Substitutions in a minibinder against a bacterial TPR protein

The target, a bacterial tetratricopeptide repeat (TPR) protein or one domain of it: MNGELYLKKGLLQLNKKLYTEAVESLNKVIELDDNLADVVSAKCILGEYYFIHQNYKKAKEFLSWICDMQDKLEREFDDLLSDEIDTASVLTELIEKYQL

The starting binder, 76 residues long: HIPWKRIADDPTKNLPEAEEVLGTLQRLINKLKRKVKEYEEAGNELMAMIVDQHLKTWEFSHDSVKQGYDIKKAAQ

Co-folded model of the target and the binder:
């Protein structure tokens, strides 16, 4: 199963509230690393998940990576990943400002 | 992207800033709702699912700010 299929599986599992399985599937996207845009999407979704569940350390790990990659992602994908970059920037800033 | 510096403040502590944050979050929510619909109509199921997940996160954030704002306003 390639990274795109694991990303779709993880998203379906989140909709069904199968959170343990979803996290495993999304981490598989990152492990396979077969498509950079899918890796960014998976990291953003994991960061959002950990942020909502108040695991700010893990949220920041995933989201800060996206912030660090912003210039490369904009060069390679134009505005395709703009929602992910915006989410990562805002949530990382909230975590840092409130020392969460 | 710069526009979210004000979201980093504590919106439940400063009522006028909370109203501005809520307005901005609602505009983003509406934009993401349109994106989901556009991807669905184009048959791009994967992108629709990805954007829908971001939408849920922003709706959660908006509702959290709204709840805090409503509690503070009622106490005034």
């Amino acid at each position: 199963m390639n990274g795109e299929l694991y990303l779709k599986k993880g998203l379906l599992q989140l909709n069904k509230k199968l959170y343990t399985e979803a996290v495993e599937s999304l981490n598989k996207v990152i492990e396979l690393d077969d498509n950079l845009a899918d890796v960014v999407s998976a990291k953003c979704i994991l960061g959002e998940y950990y942020f909502i569940h108040q695991n700010y350390k893990k949220a920041k790990e995933f989201l800060s990576w996206i912030c660090d990659m912003q210039d490369k992602l904009e060069r390679e994908f134009d505005d395709l990943l703009s929602d992910e970059i915006d989410t990562a920037s805002v949530l990382t800033e909230l975590i840092e400002k409130y020392q969460l | 992207h710069i526009p979210w510096k004000r979201i980093a403040d504590d919106p439940t502590k400063n009522l006028p800033e909370a109203e501005e944050v809520l307005g901005t979050l609602q505009r983003l929510i509406n934009k993401l709702k349109r994106k989901v619909k556009e991807y669905e109509e184009a048959g791009n199921e994967l992108m629709a699912m990805i954007v829908d997940q971001h939408l849920k996160t922003w709706e959660f954030s908006h509702d959290s700010v709204k709840q805090g704002y409503d509690i503070k306003k009622a106490a005034q």

The site is largely helical, and the binder meets it mainly with its third helix. The target offers nonpolar side chains such as Leu11, Leu14, Ile45, Ile52 and Val90, alongside the acidic Glu48, Asp83 and Glu84. All structures and changes in binding here are computed, not measured. Each trial modifies the best design so far, called the baseline.

Trial 1 pairs D9W with Q53L. Bearing these substitutions, the binder is predicted to bind far less strongly. Its Gln53, in helix 3, originally rests against target Leu11, Leu14 and Ile45, while its Asp9, in helix 1, has no lasting contact. The variant cannot be placed reliably on the target, so there are no new contacts to interpret, and neither substitution can be blamed alone. Both are dropped.

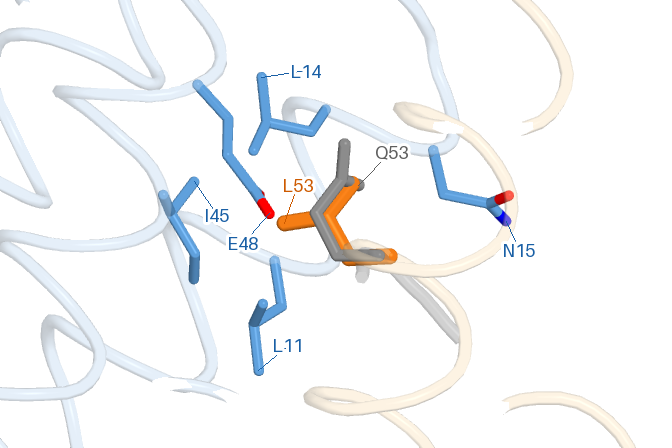
Q53L near target Leu11, Leu14 and Ile45, with the old side chain gray, the new one orange and target residues blue. Throughout, dashed lines are the polar contacts of just the one model drawn; only those that persist from model to model count as bonds in the text.

Trial 2 tests D9E, and the computed binding call is essentially no change. Glutamate keeps the charge and adds a little reach, but neither side chain engages the target consistently. The starting design remains the baseline.

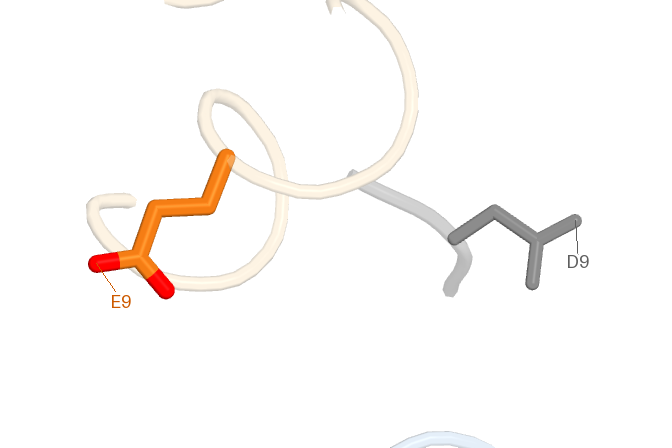
D9E, with the old binder laid onto the new pose and no target residue near enough to draw.

If you make D63N, as in trial 3, predicted binding stays about level. Binder position 63 lies in helix 3 but has no regular partner before or after, which probably explains why removing its charge matters little. The substitution is not kept.

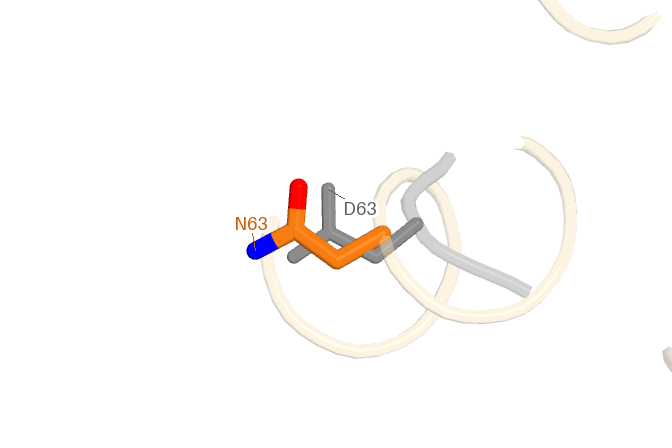
D63N, with no target residue near enough to draw.

In trial 4, M47R is modelled as an affinity-enhancing change. The binder's Met47, in helix 3, only grazes target Leu80. Arginine hydrogen-bonds to that residue's backbone and forms a salt bridge with target Glu84. A plausible reading is that a long nonpolar side chain suits this acidic patch poorly and arginine is better accommodated. M47R enters the baseline.

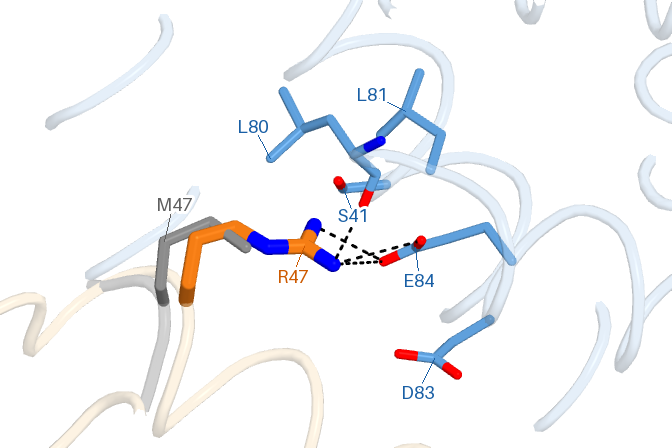
M47R beside target Leu80, Asp83 and Glu84.

Bearing I7L and S61V in trial 5, the binder is expected to bind more strongly. In helix 1, position 7 shifts its light touch from target Leu94 to Val90. In helix 3, Ser61 has no stable partner, whereas valine brushes target Phe51 and Leu91. Offering those nonpolar residues a hydrocarbon in place of a hydroxyl may help, but the contacts are faint and the two effects cannot be separated. Both carry forward.

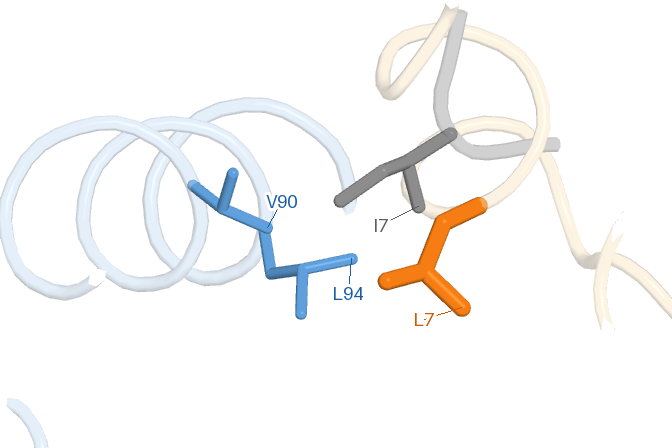
I7L near target Val90 and Leu94.

For T57Q, trial 6, the predicted call is a large loss. The binder's Thr57, in helix 3, lies against target Glu48 and Ile52 and hydrogen-bonds to Glu48. Glutamine keeps both neighbors but loses the bond. This suggests that the short threonine holds its hydroxyl just where the carboxylate can accept it, a geometry the longer amide does not reproduce. Thr57 stays.

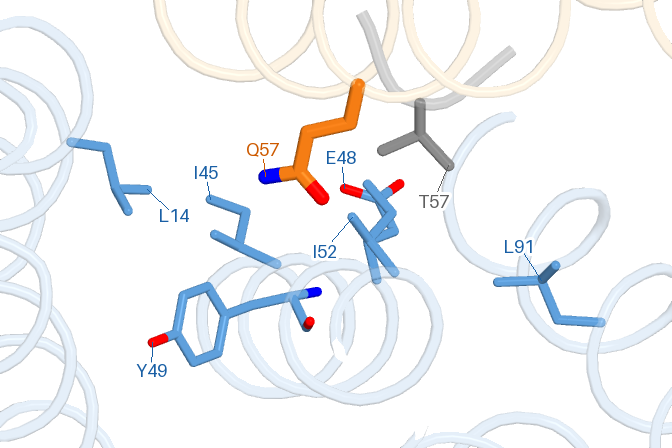
T57Q among target Ile45, Glu48 and Ile52.

If you make E45D, in trial 7, computed binding stays roughly put. Shortening this helix 3 side chain removes its salt bridge to target Lys8. Elsewhere, binder Glu17 gains a salt bridge to target Lys97, and binder Arg47 stops leaning on target Leu80. The changes may cancel, or the Lys8 bridge may be worth little. The baseline stands.

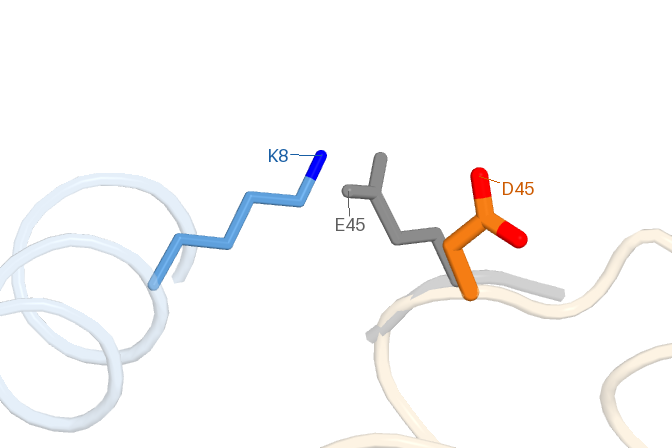
E45D beside target Lys8.

Trial 8, D9K, is predicted to be about affinity-neutral. Lysine reaches from helix 1 to target Tyr98, where aspartate has no lasting contact, while binder Arg47 again loses its packing with target Leu80. An added contact need not bring a net benefit, and Asp9 is retained.

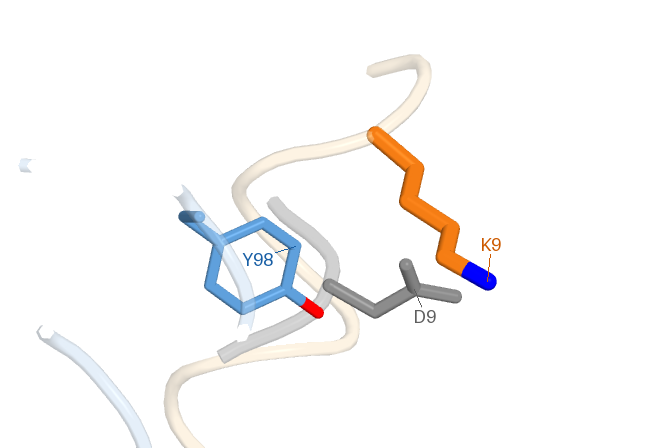
D9K near target Tyr98, with the old binder laid onto the new pose.

With D9Q and V61D in trial 9, the binder is modelled to bind less strongly. Its position 9 stays unengaged. At position 61, aspartate still skims target Phe51 but gives up Leu91. A carboxylate is costly to pull out of water beside nonpolar groups, so V61D is the likelier cause, although it is not tested alone. Neither is kept.

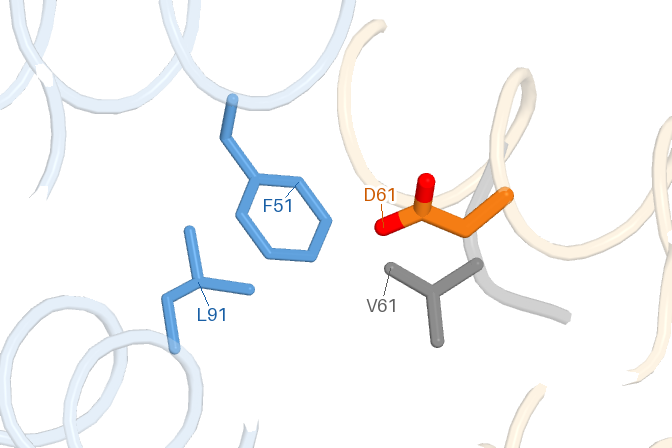
V61D near target Phe51 and Leu91.

Trial 10 combines W4A and H54L, and the computed call is a loss. The binder's Trp4, in the N-terminal loop, sits against target Val90, a contact alanine lacks. Its His54, in helix 3, nestles against target Cys44, Glu48 and Glu84 and hydrogen-bonds to both glutamates. Leucine lies against Asp83 and Glu84 but has no polar group to offer them. The missing bonds plausibly matter, though losing the tryptophan may also contribute. The baseline is unchanged.

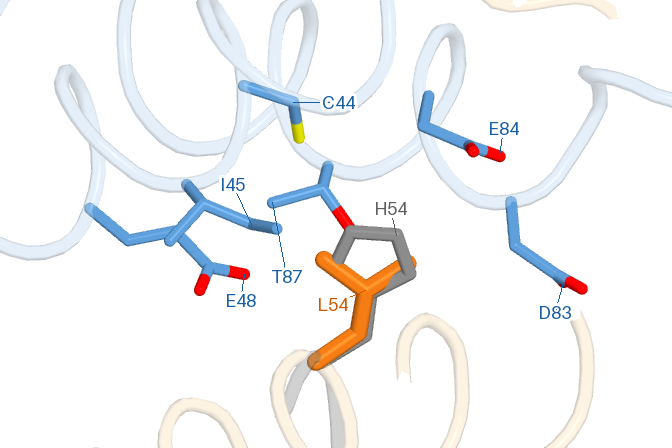
H54L among target Cys44, Glu48, Asp83 and Glu84.

If you make W58I, as in trial 11, predicted binding goes up. The binder's Trp58, in helix 3, contacts target Thr87 and Val90 and hydrogen-bonds to Thr87. Isoleucine gives up the bond and settles against Thr87 and Leu91. Farther away, binder Pro11 meets target Tyr98, and binder Glu17 gains packing and a salt bridge with target Lys97. Binder Leu46 and Arg47 lose packing with target Leu7 and Leu80, respectively. The smaller side chain may let the whole binder seat differently. W58I joins the baseline.

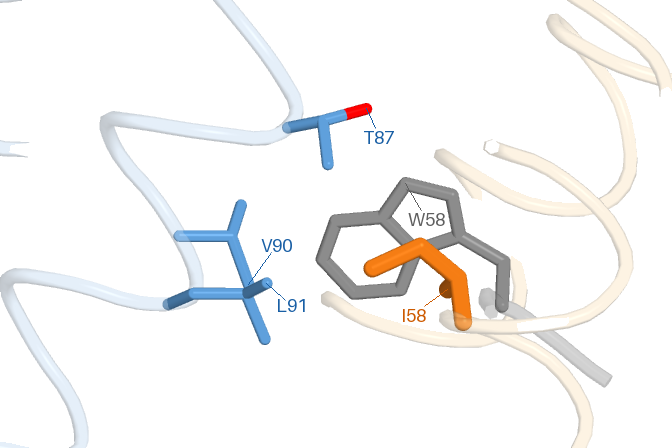
W58I beside target Thr87, Val90 and Leu91.

In trial 12, R47A is computed to be roughly affinity-neutral. By now the binder's Arg47 hydrogen-bonds to target Ser41 and the Leu80 backbone, and forms salt bridges with Asp83 and Glu84. Alanine loses all of this, and binder His54 slips off target Asp83. The contacts do not explain the tie. Perhaps the gain in trial 4 owes more to removing methionine than to adding charge, or the intervening substitutions make this position less important. Arg47 remains.

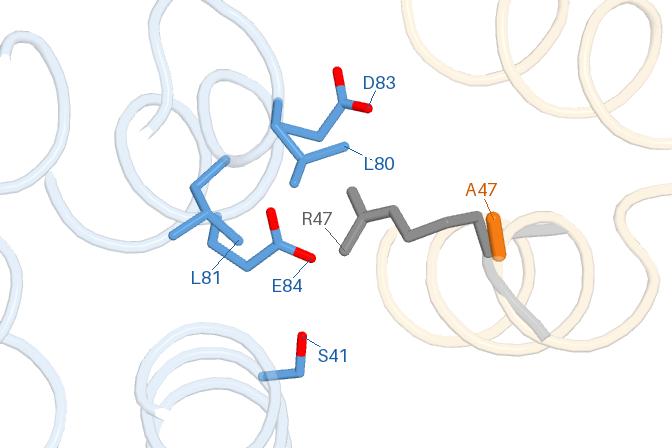
R47A near target Ser41, Leu80, Asp83 and Glu84.

Bearing the charge reversals E17R and K56E in trial 13, the binder is expected to bind with about the same strength. In helix 2, Glu17 has a salt bridge to target Lys97 and a hydrogen bond to Tyr98. Arginine still lies against both but bonds to the Lys97 backbone instead. In helix 3, the hydrogen bond from Lys56 to target Asn15 fades to a glancing contact, and binder Glu45 loses its bridge to target Lys8. Such pairs may add little because water competes for them. Neither substitution is adopted.

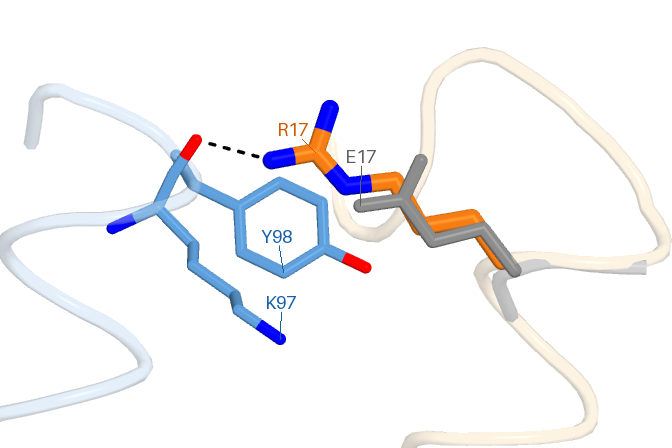
E17R beside target Lys97 and Tyr98.

For D10I with E17I, trial 14, the predicted call is no clear change. Both isoleucines, in helices 1 and 2, rest on target Tyr98, which Asp10 only brushes, and the polar bonds of Glu17 disappear. Binder Leu7 and Thr24 pick up target Phe51 and Val90, respectively, while binder Pro11 leaves Tyr98. New packing may roughly repay what is lost. The baseline holds.

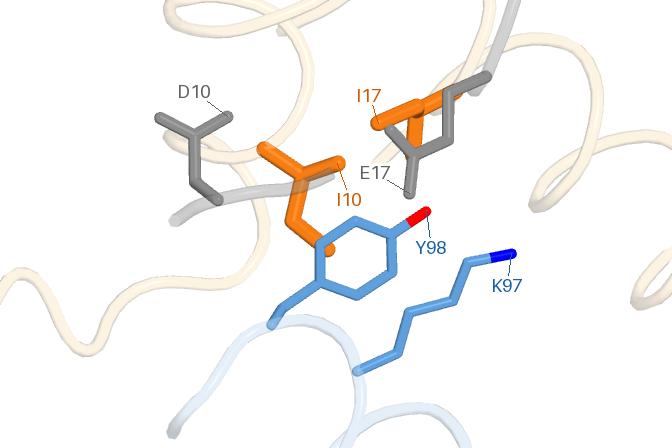
E17I and D10I near target Lys97 and Tyr98.

If you make W4L and P11V, in trial 15, modelled binding goes up. Binder Trp4, which in this baseline lies against target Leu100, gives way to a leucine on Ile52 and Gln54. In helix 1, valine keeps proline's contact with target Tyr98. Binder Leu7 and Asp10 settle onto target Phe51 and Tyr98, respectively, while binder Val21 leaves target Leu94 and Tyr98, and binder Thr57 leaves Ile52. A smaller loop residue and a backbone freed from proline's ring may help the N-terminal segment fit, but the credit belongs to the pair. Both are kept.

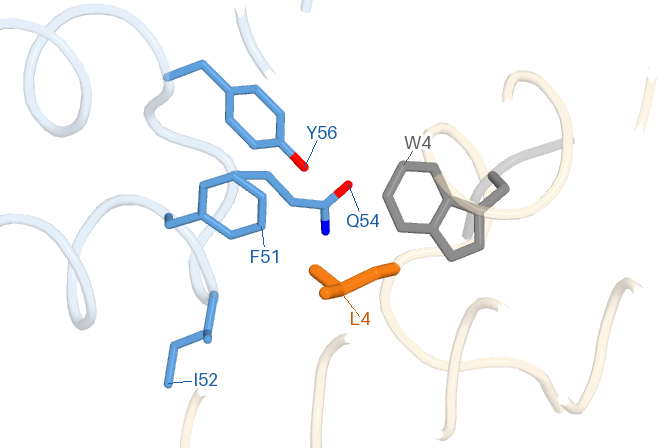
W4L near target Phe51, Ile52 and Gln54, with the old binder laid onto the new pose.

In trial 16, Y39M with R47K is predicted to be about affinity-neutral. In helix 2, methionine loses tyrosine's faint contact with target Leu80 and Asp83. Binder Lys47 keeps the Leu80 backbone bond and the Glu84 salt bridge, but not the links to Ser41 and Asp83. Binder Arg6 gains a hydrogen bond to the target's Gln99 backbone and contact with Leu100, while binder Lys35 loses its packing with Asp83. The result is consistent with a tolerant position 47, and the baseline stays.

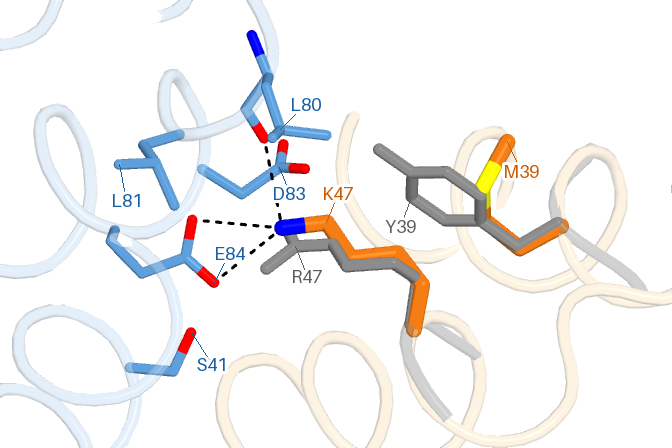
R47K and Y39M near target Ser41, Leu80, Asp83 and Glu84.

The best design overall comes from trial 15. It carries W4L, I7L, P11V, M47R, W58I and S61V, has a confidently modelled interface, and is predicted to bind far better than the start.

Its sequence: HIPLKRLADDVTKNLPEAEEVLGTLQRLINKLKRKVKEYEEAGNELRAMIVDQHLKTIEFVHDSVKQGYDIKKAAQ

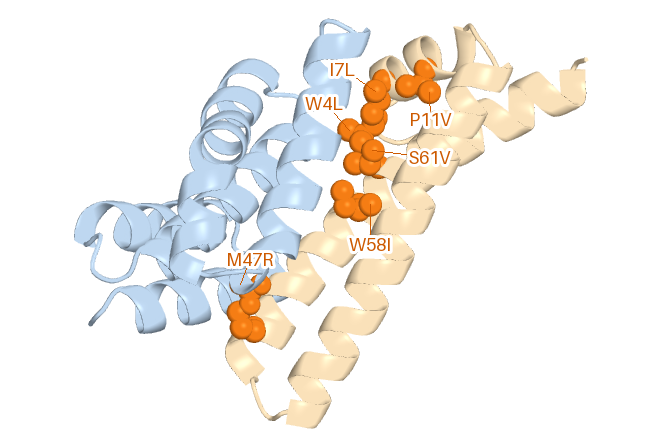
The final complex, with the target pale blue, the binder pale orange and side chains that differ from the start as orange spheres.

Against this target, the predictions favor an interface carried by binder helix 3, with precisely placed polar groups at its center: Thr57 bonding to target Glu48, and probably His54 bonding to Glu48 and Glu84. Binder Gln53, against target Leu11, Leu14 and Ile45, is also safest left alone, though like His54 it is changed only in a pair. Around this center, binder Leu46, Met49, Ile50 and Phe60 supply nonpolar packing that no trial tests.

The predictions also favor modest aliphatic side chains: isoleucine over tryptophan at binder position 58, facing target Thr87 and Leu91, and, as pairs, Leu7 with Val61 and Leu4 with Val11, around target Phe51, Ile52 and Tyr98. At binder position 47, arginine does better than methionine, but alanine or lysine can apparently stand in for it. Changes at binder positions 17, 45, 56 and 63, and charged replacements at 9, make little predicted difference. The things to avoid are glutamine at 57 and, on the evidence of paired substitutions, leucine at 53 or 54, tryptophan at 9, alanine at 4 and a negative charge at 61.